# Reshaping a nanobody against a RelE/ParE family toxin

The target is a type II toxin-antitoxin system RelE/ParE family toxin from Flavobacteriaceae.

Target sequence: MGFKVLMLREAVVELHVAECYFASKNLSREFLNDFARQLQFLKTTPYSFQVRYRGIRTLNFEQFNYSIHYKVDEEEVVIYRILNQRQNF

Starting nanobody, numbered sequentially along the chain: EVQLLESGGGLVQAGDSLRLSCAASGRTSSILIMGWFRQAPGKEREFVAAISWSSGSTYYADSVKGRFTISRDNAKNTVYLQMNSLKPEDTAIYYCAASDIEFAGGDEFSFLYDYWGQGTQVTVSS

Folding the sequences together gives this model.
């Protein structure tokens, strides 16, 4: 059936801050579309992405330098962070 | 894939009550949160209330707490907004919104909702 996705508050705020930044550049729609594409993978195949640290997996945006940091617990995906990739080198 | 239809708006006097409805159709099994936003002329869209389908938890903007109540009818895939003690500043177009993900806080951010109704006008005269 798919995975239920829950965004934690810190991730929601981080996505909002990023969206606002890209809105000032007329790119917020493209940014949020990229997020929506990644979210679709989390709903369907969340185990396909590498575990990086403490059971946390990361999934990169396709066209923006951002990553979704998440865990999978049974049939639930919990998104902990949405971070600029320069922080993850 | 999800369609939202608001109803129940109208013209009322300050102090009156009004009940808005939002019926969901289509792939309604994917909906995890439904809520209401409003937009007054010349202002940005603002959050009013939301309800989680999984938990039944409700969330309200400070400006409407104690006056508005959000509720749901599971059998009809419908949410309601009971608006009591209406004020002229409640005048706005009220939009129903839905999301297929859940938030631990942040229900007030409109960009997180993927499905939107067309809106229903509420006008409160003094």
């Amino acid at each position: 059936m798919g995975f239920k996705v829950l965004m934690l508050r810190e991730a929601v705020v981080e996505l909002h801050v990023a969206e606002c930044y890209f809105a000032s550049k007329n790119l917020s729609r493209e940014f949020l579309n990229d997020f929506a594409r990644q979210l679709q993978f989390l709903k369907t195949t969340p185990y396909s992405f590498q575990v990086r640290y403490r059971g946390i997996r990361t999934l990169n945006f396709e066209q923006f330098n951002y990553s979704i940091h998440y865990k999978v617990d049974e049939e639930e995906v919990v998104i902990y962070r949405i971070l600029n990739q320069r922080q993850n080198f | 894939e999800v369609q939202l239809l608001e109803s129940g708006g109208g013209l009322v006097q300050a102090g009156d009550s009004l009940r808005l409805s939002c019926a969901a159709s289509g792939r309604t099994s994917s909906i995890l949160i439904m809520g209401w936003f409003r937009q007054a002329p010349g202002k940005e869209r603002e959050f009013v209330a939301a309800i989680s389908w999984s938990s039944g938890s409700t969330y309200y903007a400070d400006s409407v707490k104690g006056r508005f109540t959000i509720s749901r009818d599971n059998a009809k895939n419908t949410v309601y907004l009971q608006m009591n003690s209406l004020k002229p500043e409640d005048t706005a177009i009220y939009y129903c919104a839905a999301s297929d993900i859940e938030f631990a806080g942040g229900d007030e951010f409109s960009f997180l909702y993927d499905y939107w109704g067309q809106g229903t006008q509420v006008t409160v005269s003094s």

Every complex described here is a computer model, and every binding outcome is a prediction drawn from those models rather than a measurement.

## Round 1: F103T and F109N

Both replacements remove aromatic rings from the binder's CDR3. F103 only grazes target L6, M7 and V12, while F109 rests against V12 and H16 on a target helix.

The predicted effect is strongly negative, and the starting design remains the current lead. The variant has no reliable pose. Small polar side chains probably cover this partly hydrophobic surface poorly, though either replacement could be responsible.

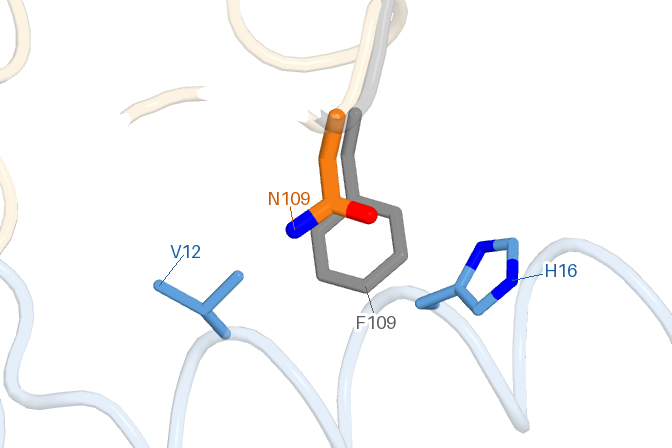
F109N beside target V12 and H16, with the variant overlaid on the earlier pose, the old side chain in gray, the new one in orange and target residues in blue. Here and below, any dashes link polar atoms that lie close in one sampled model; the discussion ignores those that don't recur across predictions.

## Round 2: I101L and G106P

Binder I101 sits against a hydrophobic patch formed by target V5, M7 and L39. G106, further along CDR3, brushes target R9 and V12.

This variant scores far below the current lead and cannot be placed with confidence. Leucine branches differently from isoleucine and may fit the patch less well, or proline may deny the loop a bend that glycine allows.

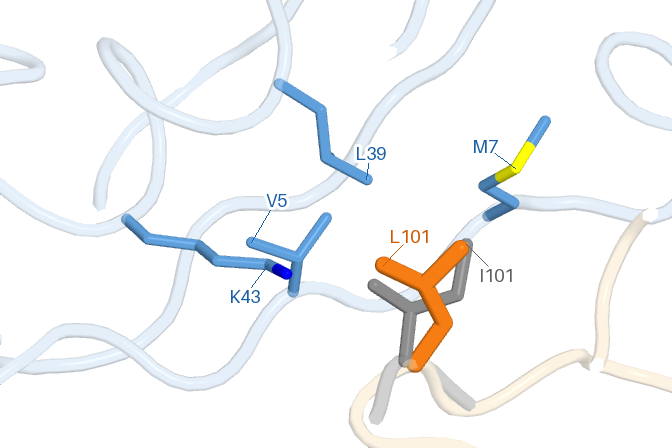
I101L with target V5, M7, L39 and K43.

## Round 3: E102Y and G105F

Binder E102 forms a salt bridge with target K4, lies against L6 and hydrogen-bonds backbone to backbone with V5 and M7, pairing CDR3 with a target strand. G105 makes faint contact with target R9 and V12.

The predicted effect is sharply negative, and no dependable pose emerges. Losing the acid could matter, as could forcing a bulky ring into a glycine position.

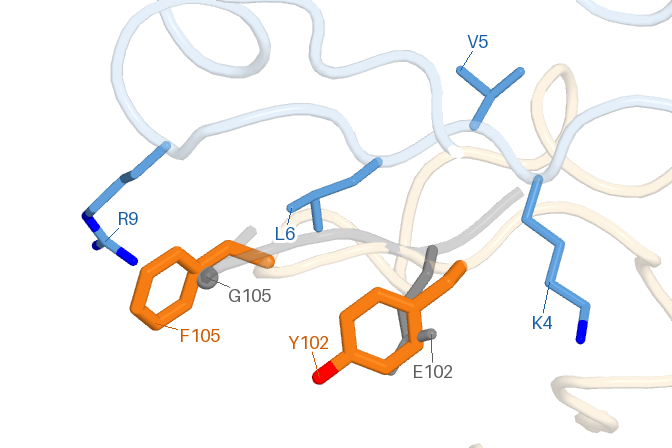
E102Y and G105F near target K4, V5, L6 and R9.

## Round 4: S54M and A104S

S54, in the binder's CDR2, skims target K4. Binder A104 makes backbone hydrogen bonds with target M7 and R9 and leans on L8.

The variant scores about level with the current lead and is not adopted. M54 still only skims K4, and S104 keeps alanine's contacts. Serine can offer the same backbone bonds at a similar size, which probably explains why it is tolerated.

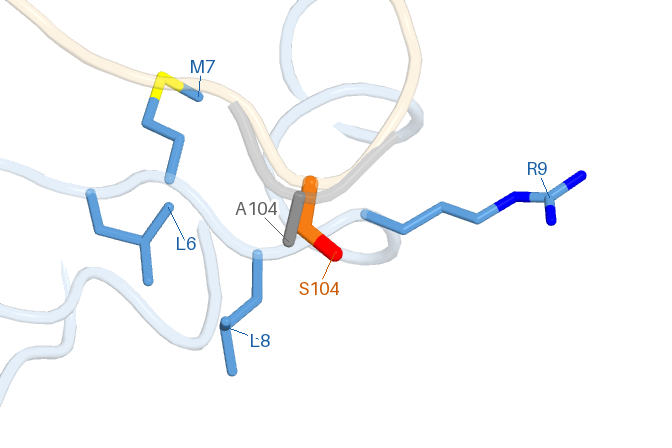
A104S alongside target L6, M7, L8 and R9.

## Round 5: L32F and G106K

The binder's L32, in CDR1, lies against target K4. Binder G106 is the glycine at the fringe of target R9 and V12.

The predicted effect is negative, so neither replacement is kept. With the pose uncertain, explanations are tentative: phenylalanine may crowd K4, while lysine takes away glycine's flexibility and could bring a positive charge near R9.

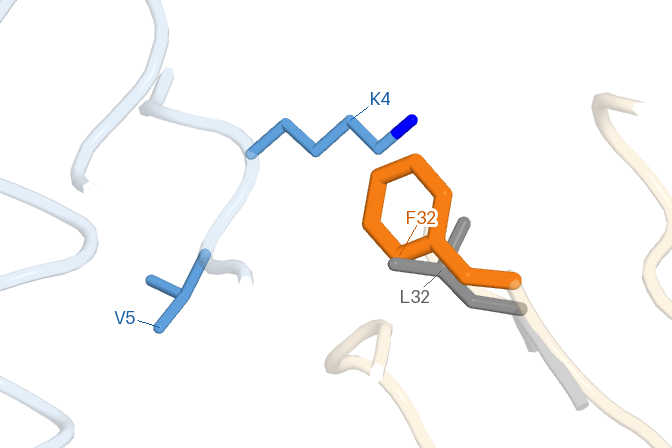
Binder L32F next to target K4 and V5.

## Round 6: F103L and A104L

These neighbors sit in the CDR3 stretch that follows the target strand. F103 lightly touches target L6, M7 and V12, and A104 meets L8 while bonding to the backbone of M7 and R9.

The pair scores well below the current lead, without a trustworthy pose. The ring at 103 may support the loop more than its light contacts suggest, or a branched leucine may sit awkwardly at 104.

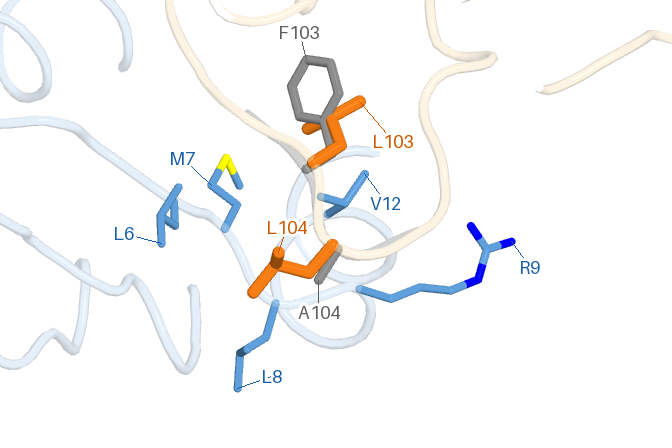
F103L and A104L among target L6, M7, L8, R9 and V12.

## Round 7: S54R and F111Y

Binder S54 has only its glancing contact with target K4. F111, in CDR3, nestles against the target's helical residues L15, H16 and L32.

The predicted effect is strongly positive, and this variant becomes the current lead. R54 forms a salt bridge with target E76. Y111 retains the packing on target L15 and L32, adds E19 and hydrogen-bonds to H16, while binder A104 now also packs against R9. Arginine's reach and tyrosine's hydroxyl both seem to find polar partners, but their shares of the gain cannot be separated.

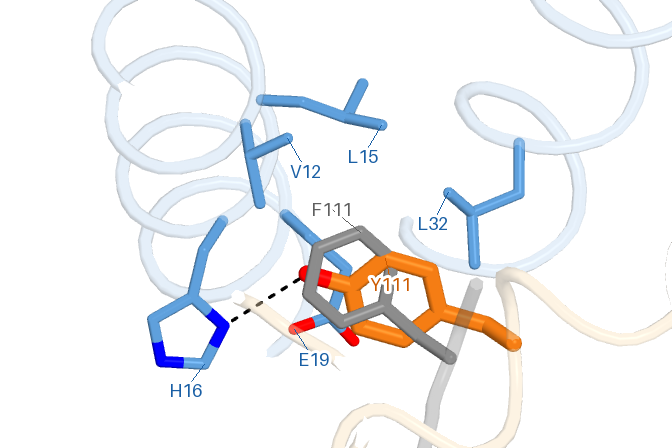
F111Y with target V12, L15, H16, E19 and L32.

## Round 8: I101Y and D114E

Binder I101 covers the patch of target V5, M7 and L39. D114, near the end of CDR3, is only loosely in touch with target K43.

The result falls far below the current lead, and the model finds no convincing placement. D114E preserves the charge at a marginal contact, so the likelier problem is a tyrosine too large for isoleucine's site, although this remains an inference.

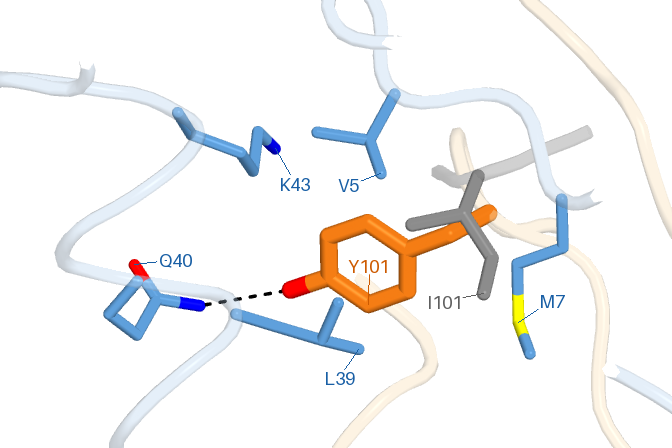
I101Y facing target V5, M7, L39, Q40 and K43.

## Round 9: S52N and F109Y

S52, in the binder's CDR2, has no lasting contact with the target. Binder F109 lies on target V12 and H16.

The variant scores above the current lead and takes its place, carrying both replacements forward. N52 also makes no consistent contact, and Y109 packs on the same residues as phenylalanine did. The contacts do not explain the gain, though they show that the site accepts a hydroxyl on the ring.

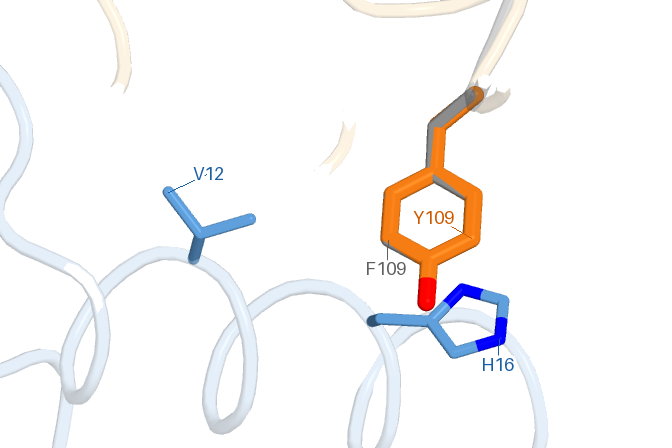
F109Y against target V12 and H16.

## Round 10: E102W and Y111F

In the current lead, binder E102 pairs with the backbone of target V5 and M7 and rests on L6, though its salt bridge to K4 is no longer seen. Y111 hydrogen-bonds to target H16 and packs against L15, E19 and L32.

The predicted effect is heavily negative, and the pair is dropped. W102 preserves the strand contacts, but F111 loses the hydrogen bond and the contact with E19. The missing hydroxyl is a plausible cause, and replacing an acid with a large ring near K4 may also contribute.

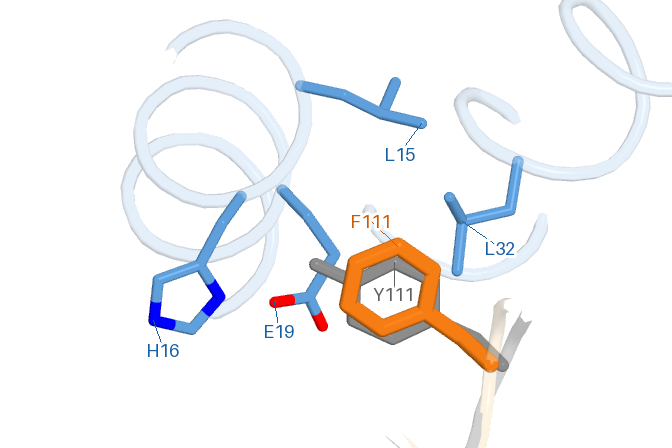
Y111F beside target L15, H16, E19 and L32.

## Round 11: D100T and F103R

Binder D100, early in CDR3, forms a salt bridge with target K43. F103 remains in light contact with target L6, M7 and V12.

This design scores far below the current lead. T100 merely brushes V5 and K43, and binder D114 takes over the salt bridge. R103 packs on V12, but binder A104 loses its backbone bond to M7 and its packing on L8 and R9. The loop appears to slip along this part of the interface, and the substitute salt bridge does not make up for the changes.

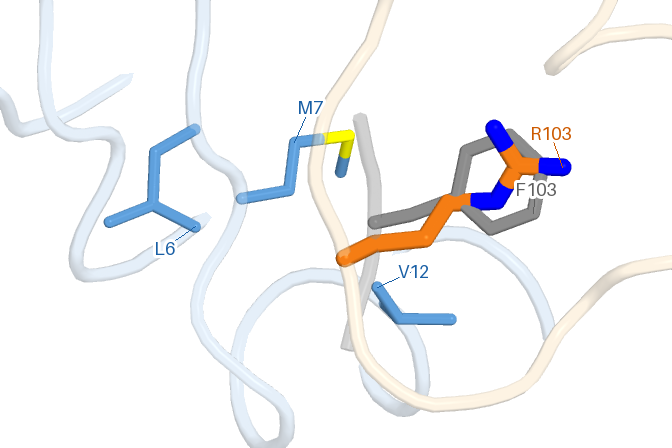
F103R near target L6, M7 and V12.

## Round 12: R54G and F103L

In the model of the current lead, binder R54 just grazes target K4, so its earlier bridge to E76 is not a constant feature. F103 borders target L6, M7 and V12.

A large negative effect is predicted, and the current lead stands. G54 has no persistent contact, while L103 packs on M7. Glycine cannot reach E76 and may loosen CDR2. F103L also appeared in round 6, which casts suspicion on losing the ring without isolating it.

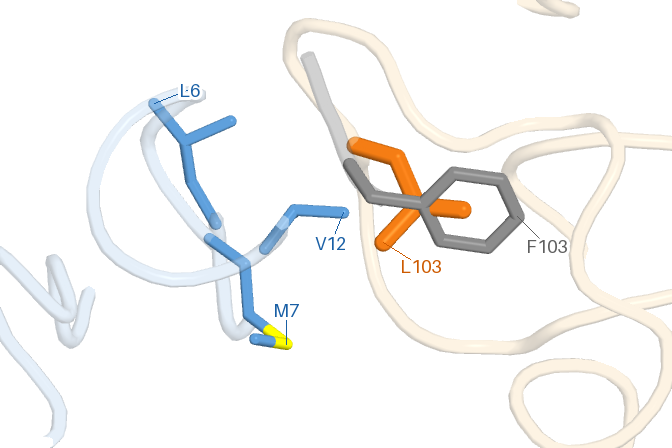
F103L with target L6, M7 and V12.

## Round 13: A104R and D107F

Binder A104 bonds to the backbone of target M7 and packs against L8 and R9. D107, also in CDR3, makes no sustained contact with the target.

The predicted effect is positive, and the new current lead includes both replacements. R104 keeps the M7 bond and the R9 packing, and now lies against L6 instead of L8. Its long, flexible stem may settle along the strand despite the nearby positive charge of R9. F107 stays off the target, so any contribution from it is probably indirect.

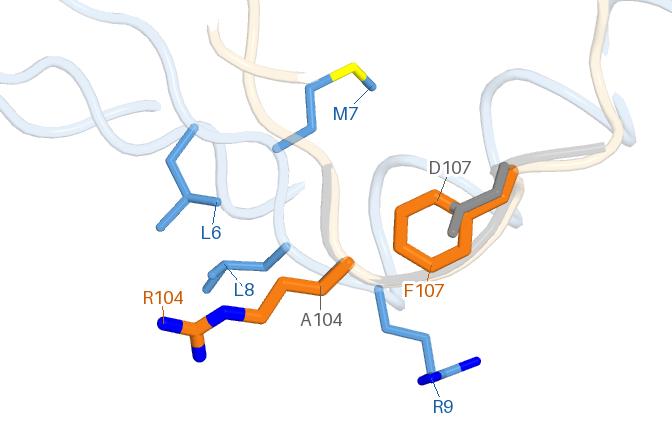
A104R and D107F with target L6, M7, L8 and R9.

## Round 14: E102D and L112S

Binder E102 holds its backbone pairing with target V5 and M7 and its contact with L6. L112, in CDR3, lightly meets target M7, V12 and L15.

The variant lands far below the current lead. D102 maintains the strand contacts, but S112 loses touch with the target and binder I101 no longer packs on M7. L112 may buttress the hydrophobic center of the interface, although shortening the acid at 102 could also be costly.

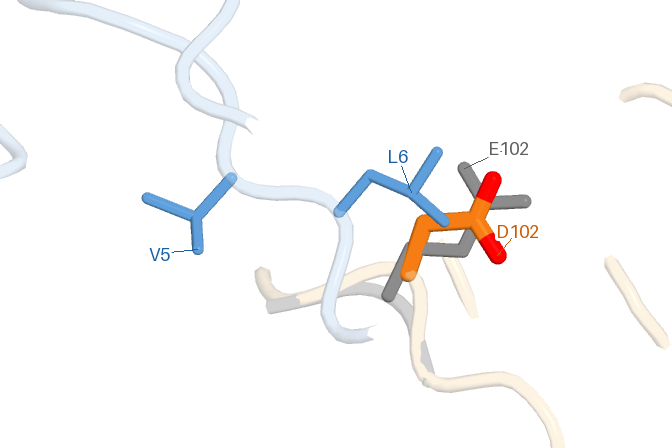
E102D next to target V5 and L6.

## Round 15: L32F and Y111F

The binder's L32 rests on target K4. Binder Y111 contacts the target's L15, E19 and L32 and hydrogen-bonds to H16.

Again the predicted effect is strongly negative. F32 still packs on K4, while F111 gives up the H16 hydrogen bond and the E19 contact, as in round 10. Binder R54 also loses its bridge to E76, which is present in the current lead, and sits near target K4, while binder E102 approaches target E76. These like-charge pairings and the lost hydroxyl could each weaken predicted binding.

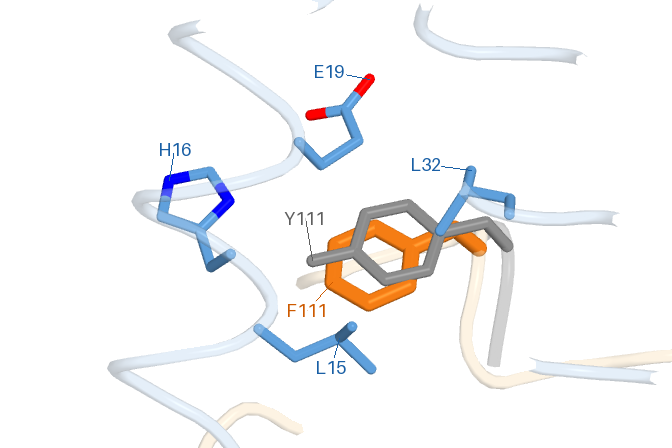
Y111F among target L15, H16, E19 and L32.

## Round 16: S29N and Y109L

S29, in the binder's CDR1, has a faint contact with target K4. Binder Y109 covers target V12 and H16.

The predicted effect is roughly neutral, leaving the current lead in place. N29 gains a hydrogen bond to K4 that involves the backbone, and L109 keeps H16 but loses V12. A small gain may offset a small loss, or neither may matter much. In this pairing, position 109 manages without an aromatic ring.

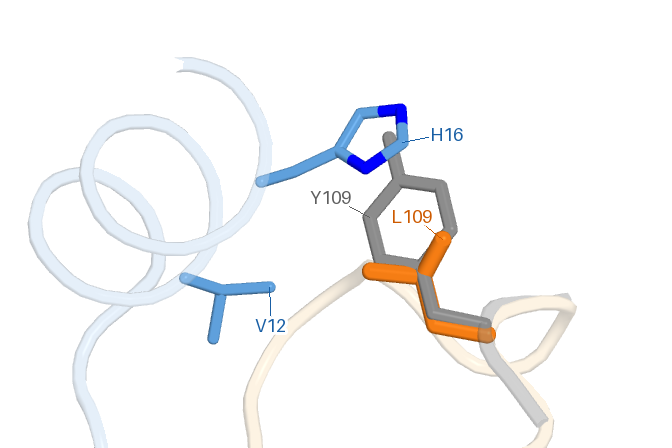
Y109L beside target V12 and H16.

## Round 17: F103Y and L112V

Both CDR3 residues lightly contact target M7 and V12, with F103 also reaching L6 and L112 reaching L15.

The variant scores far below the current lead and is set aside. Y103 packs on M7 and V12, but V112 loses steady contact. Binder I101 lets go of M7, Y109 lets go of V12, and R54 exchanges its E76 bridge for a position near the like-charged K4. The loss at I101 echoes round 14, suggesting that a shorter residue at 112 undermines its neighbors, though the added hydroxyl at 103 may share the blame.

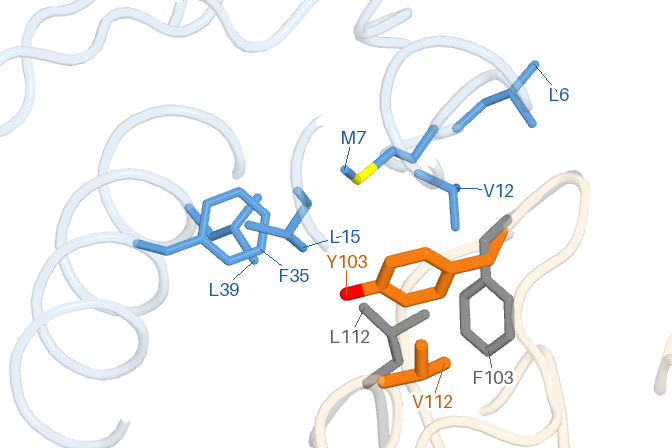
F103Y and L112V with target L6, M7, V12, L15, F35 and L39.

## The resulting design

The best design overall comes from round 13 and carries S52N, S54R, A104R, D107F, F109Y and F111Y. It scores far above the starting nanobody, and its interface is modeled with confidence.

Final sequence: EVQLLESGGGLVQAGDSLRLSCAASGRTSSILIMGWFRQAPGKEREFVAAINWRSGSTYYADSVKGRFTISRDNAKNTVYLQMNSLKPEDTAIYYCAASDIEFRGGFEYSYLYDYWGQGTQVTVSS

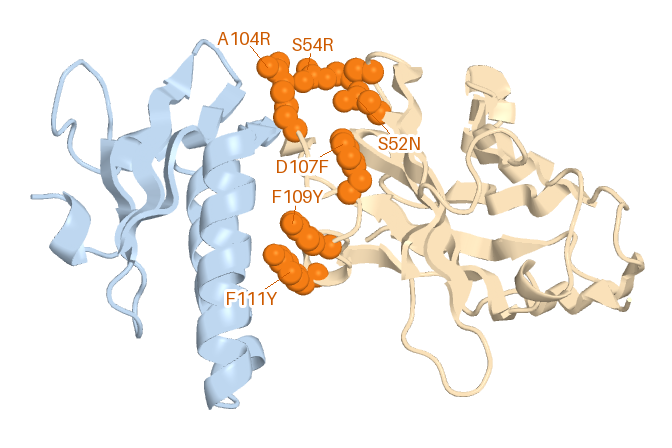
The whole final complex, with the target in pale blue, the binder in pale orange and side chains that differ from the start as orange spheres.

## What this target wants from a binder

Because replacements came in pairs, preferences at single positions are inferences. The predictions favor a CDR3 that pairs with the target strand at V5 and M7 through the backbone of binder positions 102 and 104. Glutamate is the best-supported residue at 102. Position 104 accepts alanine or serine, and arginine is present in the best design.

Around that pairing, the models favor isoleucine at 101 for target V5, M7 and L39, and leucine at binder position 32 against K4. On the helical face, they favor tyrosine at 111, whose ring covers target L15 and L32 while its hydroxyl can bond to H16. Position 109 suits tyrosine or another sizable hydrophobic side chain over V12 and H16. The preferred charges are aspartate at 100 for target K43 and arginine at 54 for E76, although the latter bridge comes and goes.

The predictions argue against shrinking L112, removing the hydroxyl of Y111, replacing G105 or G106, and letting like charges meet around target K4 and E76. They also favor keeping F103: it touches the target only lightly, yet every variant that replaces it scores far below its parent.